# Substitutions in a minibinder against UPF0215 protein DRO36_06620

The target is UPF0215 protein DRO36_06620 from Candidatus Bathyarchaeota.

Target sequence: MVKVLAVEDGSFKADFPLRRRGKNKAFLVCVLVEDFRVEEVFLSYVTVDGLDATKRLAEILKRIKKKLDVVLLASVAYAGFNLIDPIKIHEEFGFPVLVVNPKKPNEEAVKLALKKHFNDWEKRLKIIQKVGKSSPLKIGEDKTVYVYSFGLPPEEAEKLLRRLTVFGGRPEPLRVADLIARGLGFAC

Starting binder: MAGFSEEDREILREIRELSDEDRDKLWEGIRREMAELPGFLSGRTEEEARRKNPLLYAIMLEAERRRR

Structure prediction before any mutation:
Amino acid sequence: MVKVLAVEDGSFKADFPLRRRGKNKAFLVCVLVEDFRVEEVFLSYVTVDGLDATKRLAEILKRIKKKLDVVLLASVAYAGFNLIDPIKIHEEFGFPVLVVNPKKPNEEAVKLALKKHFNDWEKRLKIIQKVGKSSPLKIGEDKTVYVYSFGLPPEEAEKLLRRLTVFGGRPEPLRVADLIARGLGFAC
Amino acid sequence: MAGFSEEDREILREIRELSDEDRDKLWEGIRREMAELPGFLSGRTEEEARRKNPLLYAIMLEAERRRR
């Protein structure tokens, strides 16, 4: 039995209900999946471009009384540049953490965007730089994803991600979390 | 309401305070995007859905509710 927590963020565009009420928040959506069954969904607010996403994920993880086989992150960046620090999550809870990007990260473009838009860009960049470089992984039908792994050797991470990918070159728990996040985000 | 954190209660309050138009949009998004999740919603009793996913279940009830 594989127990996975998948993490996605919801809409924070101007037509999102919370933004129309003058709030600068988005949903953090965490989906607990056991053997491809959705067992529980957790929600928290995160601040668009804030610094609270790691804390909010940690608070959700404290509510989970089960040992997780992996925490799956679709990105390091949530609700803009609100960063989840996967190293800190792994160190606090002892669970493996995988960040699974659908495309190769452009670290120089991210650095330039941070410098342009944030006074605290060095603090944010430090989190991104600690994550290190991704490893390409062929998954599904000739799809390549870019993986950062914390607490799991690369061979084991690859095996786990292939087991979790049903179709579309994407781990099923992340697909489910994305659908819930889009459903809650006023998909139009 | 039992078992909800303070943030869970805030989320539910914000949903209850949506205009009818915004609530209808939320329900339409839920129905469209989450309809593809049969293992999540289908095959479960209402009691199991409430117990396993109390916050999401409460949100869906609030979004589905129509003005009378």

Every structure and binding effect described here is computed rather than measured.

## Step 1: Glu14→Lys/Glu33→Tyr

Glu14→Lys/Glu33→Tyr is predicted to weaken binding greatly. In the starting binder, Glu14 on helix 1 forms salt bridges with the target's Arg21 and Lys23, while Glu33 on helix 2 pairs with its Arg182. Both negative charges disappear, and the lysine would face positive neighbours. That is a likely cause, although the variant cannot be placed reliably on the target.

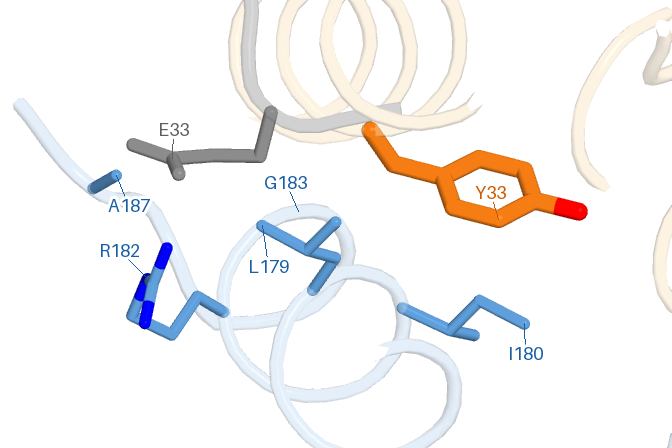
Glu33→Tyr overlaid on the earlier pose near target Arg182, Gly183 and Ala187, with the old side chain gray, the new one orange and target residues blue. Only one of the repeated predictions is pictured each time, with dashes for its possible hydrogen bonds; some don't hold up in repeat predictions, and the text doesn't count them.

## Step 2: Gly29→Tyr/Leu37→Ile

Gly29→Tyr/Leu37→Ile ranks lower than the start, which remains the working design. Binder Gly29, on helix 2, only grazes target Gly183, while the loop residue Leu37 rests on the target's hydrophobic patch of Val176, Leu179 and Ile180. A large ring may not fit at position 29, but the new arrangement is uncertain and neither substitution is tested alone.

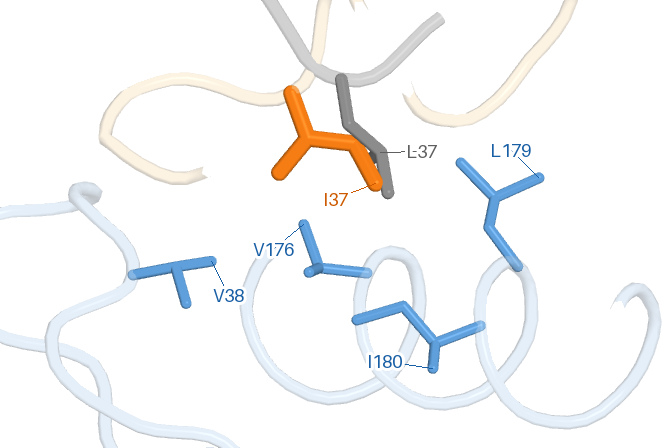
Leu37→Ile beside target Val38, Val176, Leu179 and Ile180.

## Step 3: Gly29→Ile/Arg44→Pro

Predicted affinity falls sharply with Gly29→Ile/Arg44→Pro. The binder's loop residue Arg44 normally pairs with target Glu39 and hydrogen-bonds to the backbone of target Val38. A proline side chain can do neither, and isoleucine adds bulk close to target Gly183. Either could contribute, but no dependable structure emerges.

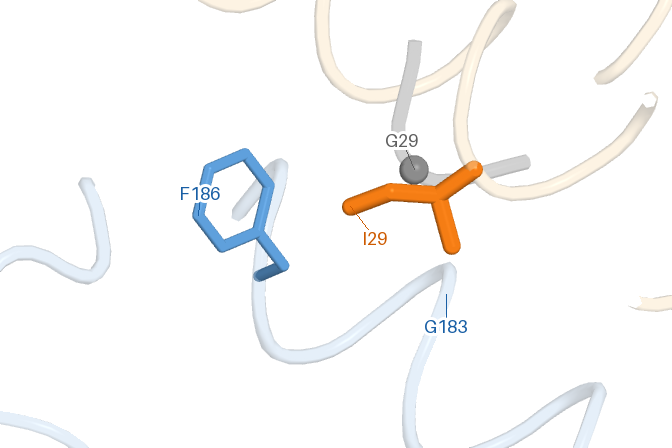
Gly29→Ile with target Gly183 and Phe186.

## Step 4: Met34→Leu/Leu37→Met

Met34→Leu/Leu37→Met comes out far behind in the prediction. Binder Met34, on helix 2, and Leu37 both lie against target Ile180, and the contacts of their replacements are unresolved. Because the exchange preserves overall hydrophobicity, it suggests that side-chain shape matters here.

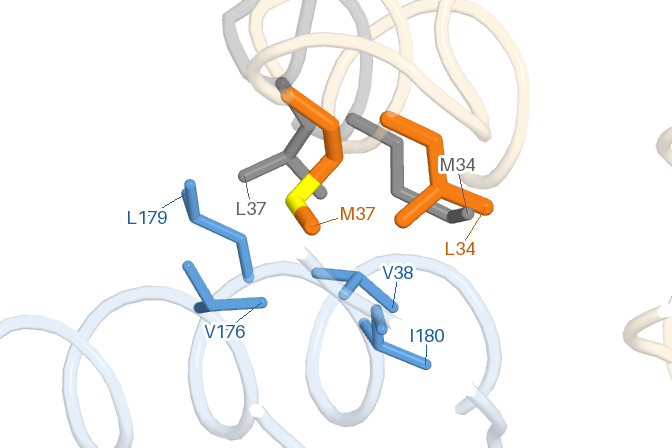
Met34→Leu/Leu37→Met near target Val38, Val176, Leu179 and Ile180.

## Step 5: Ile11→Leu/Phe40→Gln

With Ile11→Leu/Phe40→Gln, the design ranks much lower. Ile11 on binder helix 1 nestles among the target's strand residues Phe27, Leu43 and Tyr45, and Phe40 in the binder's loop touches target Val38. The variant has no trustworthy placement. Altered branching may spoil the first contact, and a polar amide probably suits the second poorly.

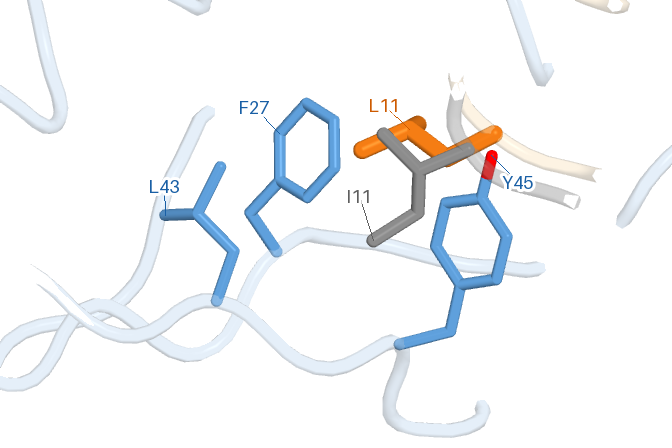
Ile11→Leu superimposed on the earlier pose, with target Phe27, Leu43 and Tyr45.

## Step 6: Glu33→Met/Arg44→Lys

Glu33→Met/Arg44→Lys is predicted to weaken binding. Binder Met33 gives up the salt bridge to target Arg182 and leans on target Ile180, which binder Met34 no longer reaches. Lys44 keeps arginine's charge but makes no lasting contact with the target. The pair appears to surrender polar interactions while merely trading one hydrophobic contact for another.

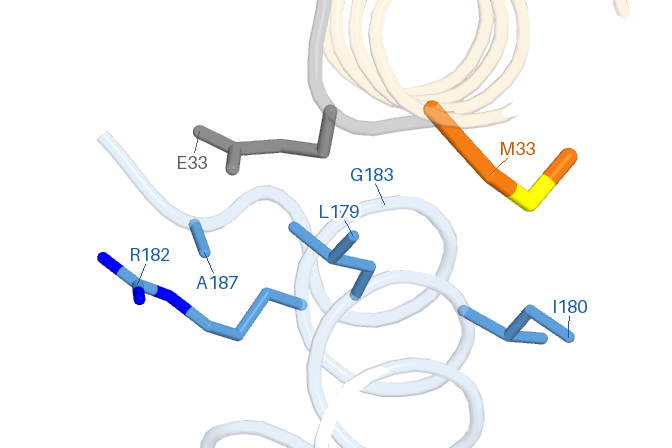
Glu33→Met beside target Ile180, Arg182 and Gly183.

## Step 7: Gly29→Gln/Phe40→Leu

Gly29→Gln/Phe40→Leu ranks far lower than the working design. Glutamine needs more room beside target Gly183, while leucine offers target Val38 less surface than the aromatic ring. Both explanations are tentative, since the modelled complex is unreliable.

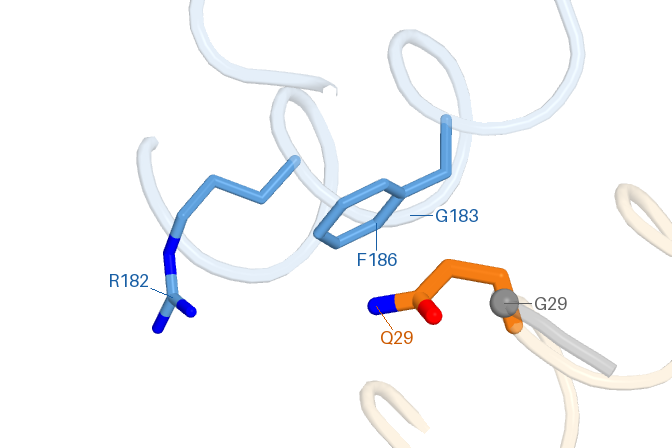
Gly29→Gln near target Arg182, Gly183 and Phe186.

## Step 8: Lys25→His/Glu36→Lys

After Lys25→His/Glu36→Lys, predicted affinity falls. On binder helix 2, Lys25 lies against target Phe186 near the like-charged Arg20, and Glu36 brushes target Arg175 and Leu179. The new contacts cannot be established. Histidine may cover Phe186 less well, or the new lysine may be repelled by Arg175.

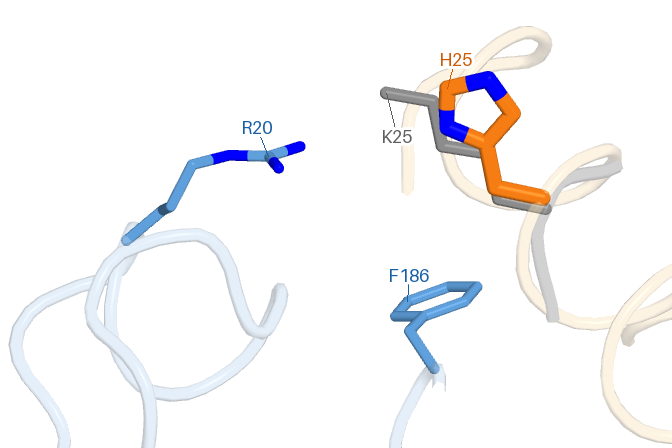
Lys25→His with target Arg20 and Phe186.

## Step 9: Glu10→Gln/Leu55→Tyr

The prediction puts Glu10→Gln/Leu55→Tyr far behind. Glu10 on binder helix 1 contacts target Tyr45, and Leu55 on helix 4 meets target Leu43. Glutamine keeps roughly the same size, so the bulkier tyrosine is a plausible culprit, though there is no credible structure to confirm it.

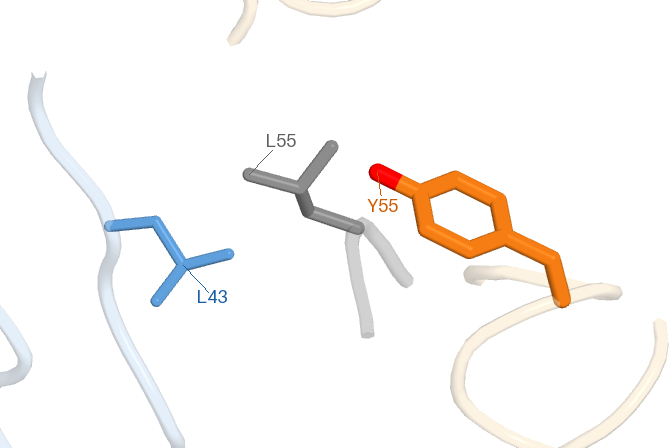
Leu55→Tyr overlaid on the earlier pose beside target Leu43.

## Step 10: Leu18→Ala/Leu37→Arg

Leu18→Ala/Leu37→Arg is predicted to weaken binding severely. Binder Leu18, in the loop after helix 1, touches target Pro17, which alanine may be too short to reach. Arginine would bring a charge onto the target's hydrophobic patch around Val176. How this variant would sit is unclear.

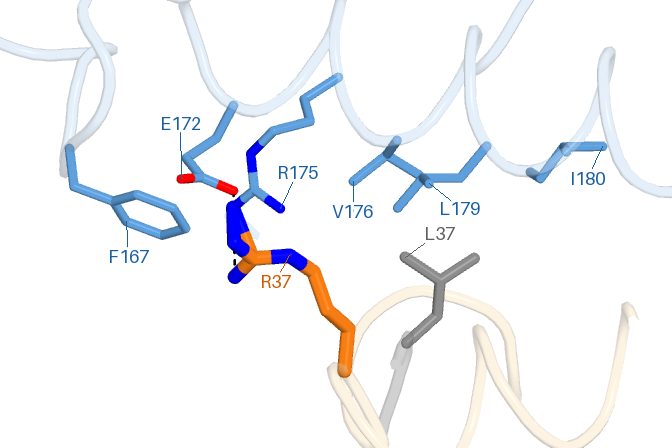
Leu37→Arg among target Glu172, Arg175, Val176, Leu179 and Ile180.

## Step 11: Ile30→Tyr/Leu37→Ile

The design carrying Ile30→Tyr/Leu37→Ile ranks lower. Tyr30 on binder helix 2 keeps the backbone hydrogen bond to target Gly183 but loses isoleucine's contact with target Leu184. Ile37 touches the same three target residues as leucine did. This points tentatively to the tyrosine, although contacts also shift elsewhere.

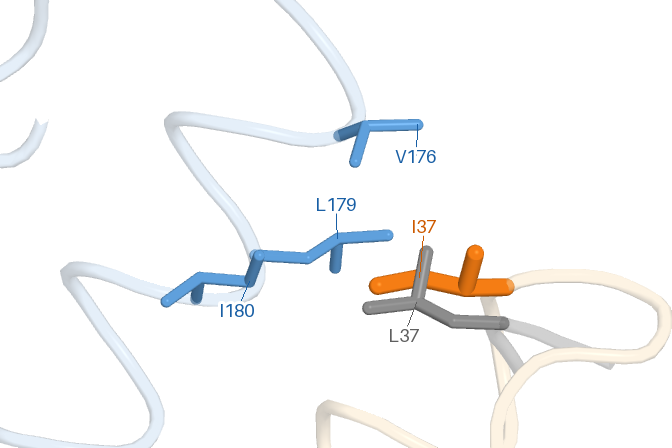
Leu37→Ile against target Val176, Leu179 and Ile180.

## Step 12: Gly3→Asp/Glu33→His

Gly3→Asp/Glu33→His comes out ahead in the prediction and becomes the working design. Position 3, in the binder's opening loop, has no stable target contact before or after. His33 still lies against target Arg182 and Gly183, but without the salt bridge.

Elsewhere, binder Leu18 reaches target Phe186, and target Ala187 gains a backbone hydrogen bond with binder Lys25 and a contact with binder Glu28. Binder Glu17 loses its salt bridge to target Arg21. A closer fit around the target's C-terminal loop may outweigh the lost charge pairs, but neither substitution can be credited alone.

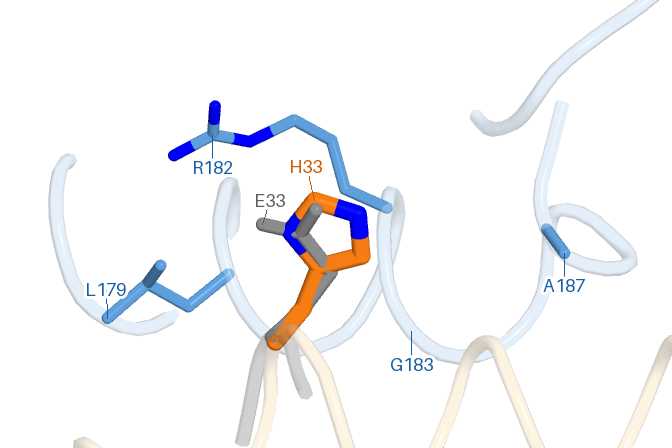
Glu33→His with target Leu179, Arg182, Gly183 and Ala187.

## Step 13: Lys25→Arg/Asn53→His

Predicted affinity rises with Lys25→Arg/Asn53→His, and both substitutions are carried forward. Binder Arg25 retains lysine's contacts with target Phe186 and Ala187 and adds a hydrogen bond to the Phe186 backbone, despite lying near target Arg20.

In the binder's loop before helix 4, His53 still touches target Val41 but loses asparagine's hydrogen bond to it and its contact with target Glu40. Binder Glu10 also leaves target Tyr45. Arginine's extra hydrogen bond is thus a plausible, though not isolated, source of the gain.

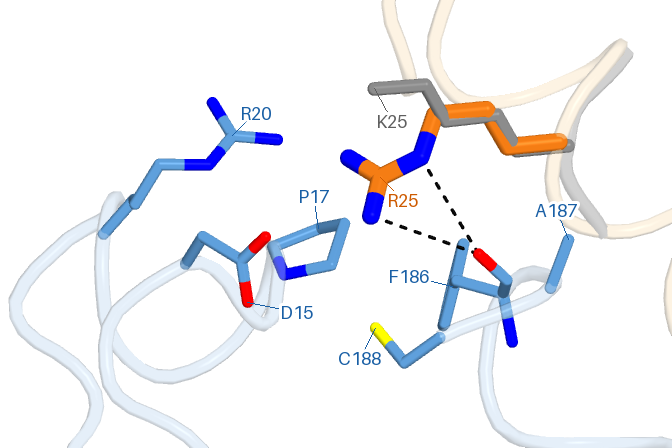
Lys25→Arg near target Asp15, Arg20, Phe186 and Ala187.

## Step 14: Leu18→Glu/Gly29→Tyr

Leu18→Glu/Gly29→Tyr ranks much lower. A carboxylate replaces the binder leucine resting on target Phe186, and a large ring arrives where glycine skims target Gly183 and Ala187. Lost hydrophobic contact and crowding are both possible, but the variant finds no convincing placement.

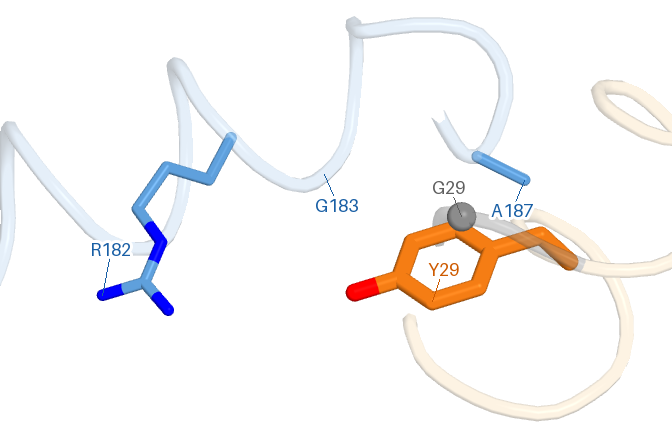
Gly29→Tyr superimposed on the earlier pose near target Arg182, Gly183 and Ala187.

## Step 15: Met34→Trp/Leu37→Ile

Met34→Trp/Leu37→Ile is predicted to strengthen binding, and both join the working design. Binder Trp34 covers target Ile180, Gly183 and Leu184, as methionine does by this stage, and adds a hydrogen bond to the Ile180 backbone. Its indole offers a broad surface together with a donor that methionine's side chain lacks.

Ile37 keeps leucine's contacts. Binder Glu10 regains target Tyr45 and His33 reaches target Leu179, while binder His53 and Leu56 lose target Val41 and Leu184, respectively. Since Leu37→Ile also appears in two lower-ranking variants, tryptophan seems the likelier contributor, though the backgrounds differ.

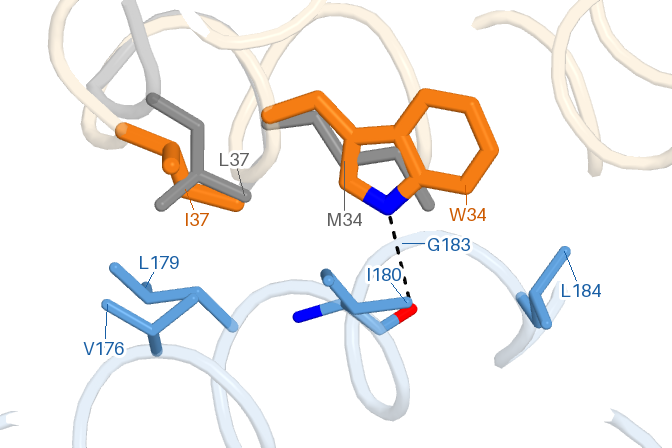
Met34→Trp/Leu37→Ile against target Val176, Leu179, Ile180, Gly183 and Leu184.

## Step 16: Asp8→Glu/Gly29→Asn

Asp8→Glu/Gly29→Asn comes out behind in the prediction. Glu8 on binder helix 1 preserves the salt bridge to target Arg63. Asn29 contacts target Gly183 and Phe186 and hydrogen-bonds to the Gly185 backbone. However, the backbone hydrogen bonds from binder Arg25 to target Ala187 and from binder Ile30 to target Gly183 disappear. A side chain at position 29 may gain its own contacts by pushing the two backbones apart.

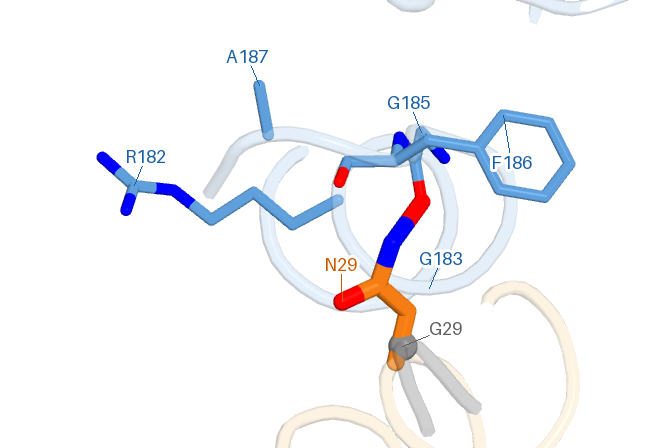
Gly29→Asn beside target Gly183, Gly185, Phe186 and Ala187.

## Step 17: Leu18→Phe/Phe40→Asp

With Leu18→Phe/Phe40→Asp, predicted affinity falls steeply. In the working design, Phe40 spans target Val38, Val41 and Ile180, whereas aspartate hardly reaches Val38. Binder Phe18 meets target Pro17 instead of Phe186, and binder Arg25 loses its hydrogen bonds to the target's C-terminal loop. Disruption at both sites probably contributes.

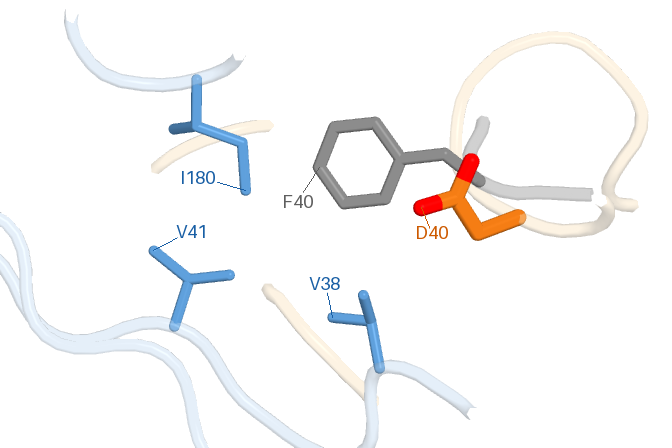
Phe40→Asp with target Val38, Val41 and Ile180.

## Step 18: Leu26→Glu/Ile37→Lys

Leu26→Glu/Ile37→Lys ranks far lower. Leu26 on binder helix 2 sits against target Leu184 and Phe186, and Ile37 covers the patch around target Val176. No reliable complex results, plausibly because both substitutions would bury charges against nonpolar surfaces.

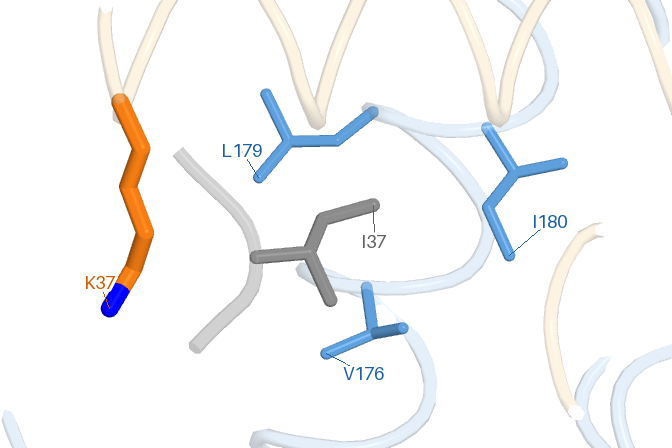
Ile37→Lys overlaid on the earlier pose near target Val176, Leu179 and Ile180.

## The final design and what the target wants

The best design is that of step 15, which carries Gly3→Asp/Lys25→Arg/Glu33→His/Met34→Trp/Leu37→Ile/Asn53→His. It ranks far higher than the start, and its interface is predicted with confidence.

Final sequence: MADFSEEDREILREIRELSDEDRDRLWEGIRRHWAEIPGFLSGRTEEEARRKHPLLYAIMLEAERRRR

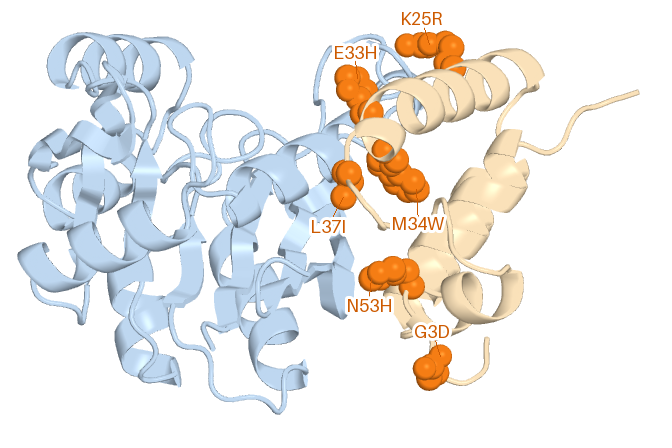
The final complex, with the target pale blue, the binder pale orange and side chains that differ from the start as orange spheres.

The predictions favor hydrophobic cover for the target's C-terminal helix and loop. Binder Ile37 lies on Val176, Leu179 and Ile180, with Trp34 alongside, while binder Leu18 and Leu26 meet Phe186. On the target's strands, they favor binder Ile11 against Phe27, Leu43 and Tyr45, an aromatic ring at position 40, and leucine at 55.

Hydrogen bonds to the target's backbone also appear valuable, notably from binder Arg25, Trp34 and the main chain of Ile30. Around this core, binder Asp8, Glu14, Asp22, Arg25 and Lys52 pair with target Arg63, Lys23, Arg20, Asp15 and Glu39, respectively. Histidine serves at position 33 without a salt bridge.

The predictions disfavor charges at binder positions 18, 26, 37 and 40, and a positive residue at 14. They favor keeping glycine at 29, since every variant replacing it ranks lower. All substitutions come in pairs, so these preferences for single positions remain inferences.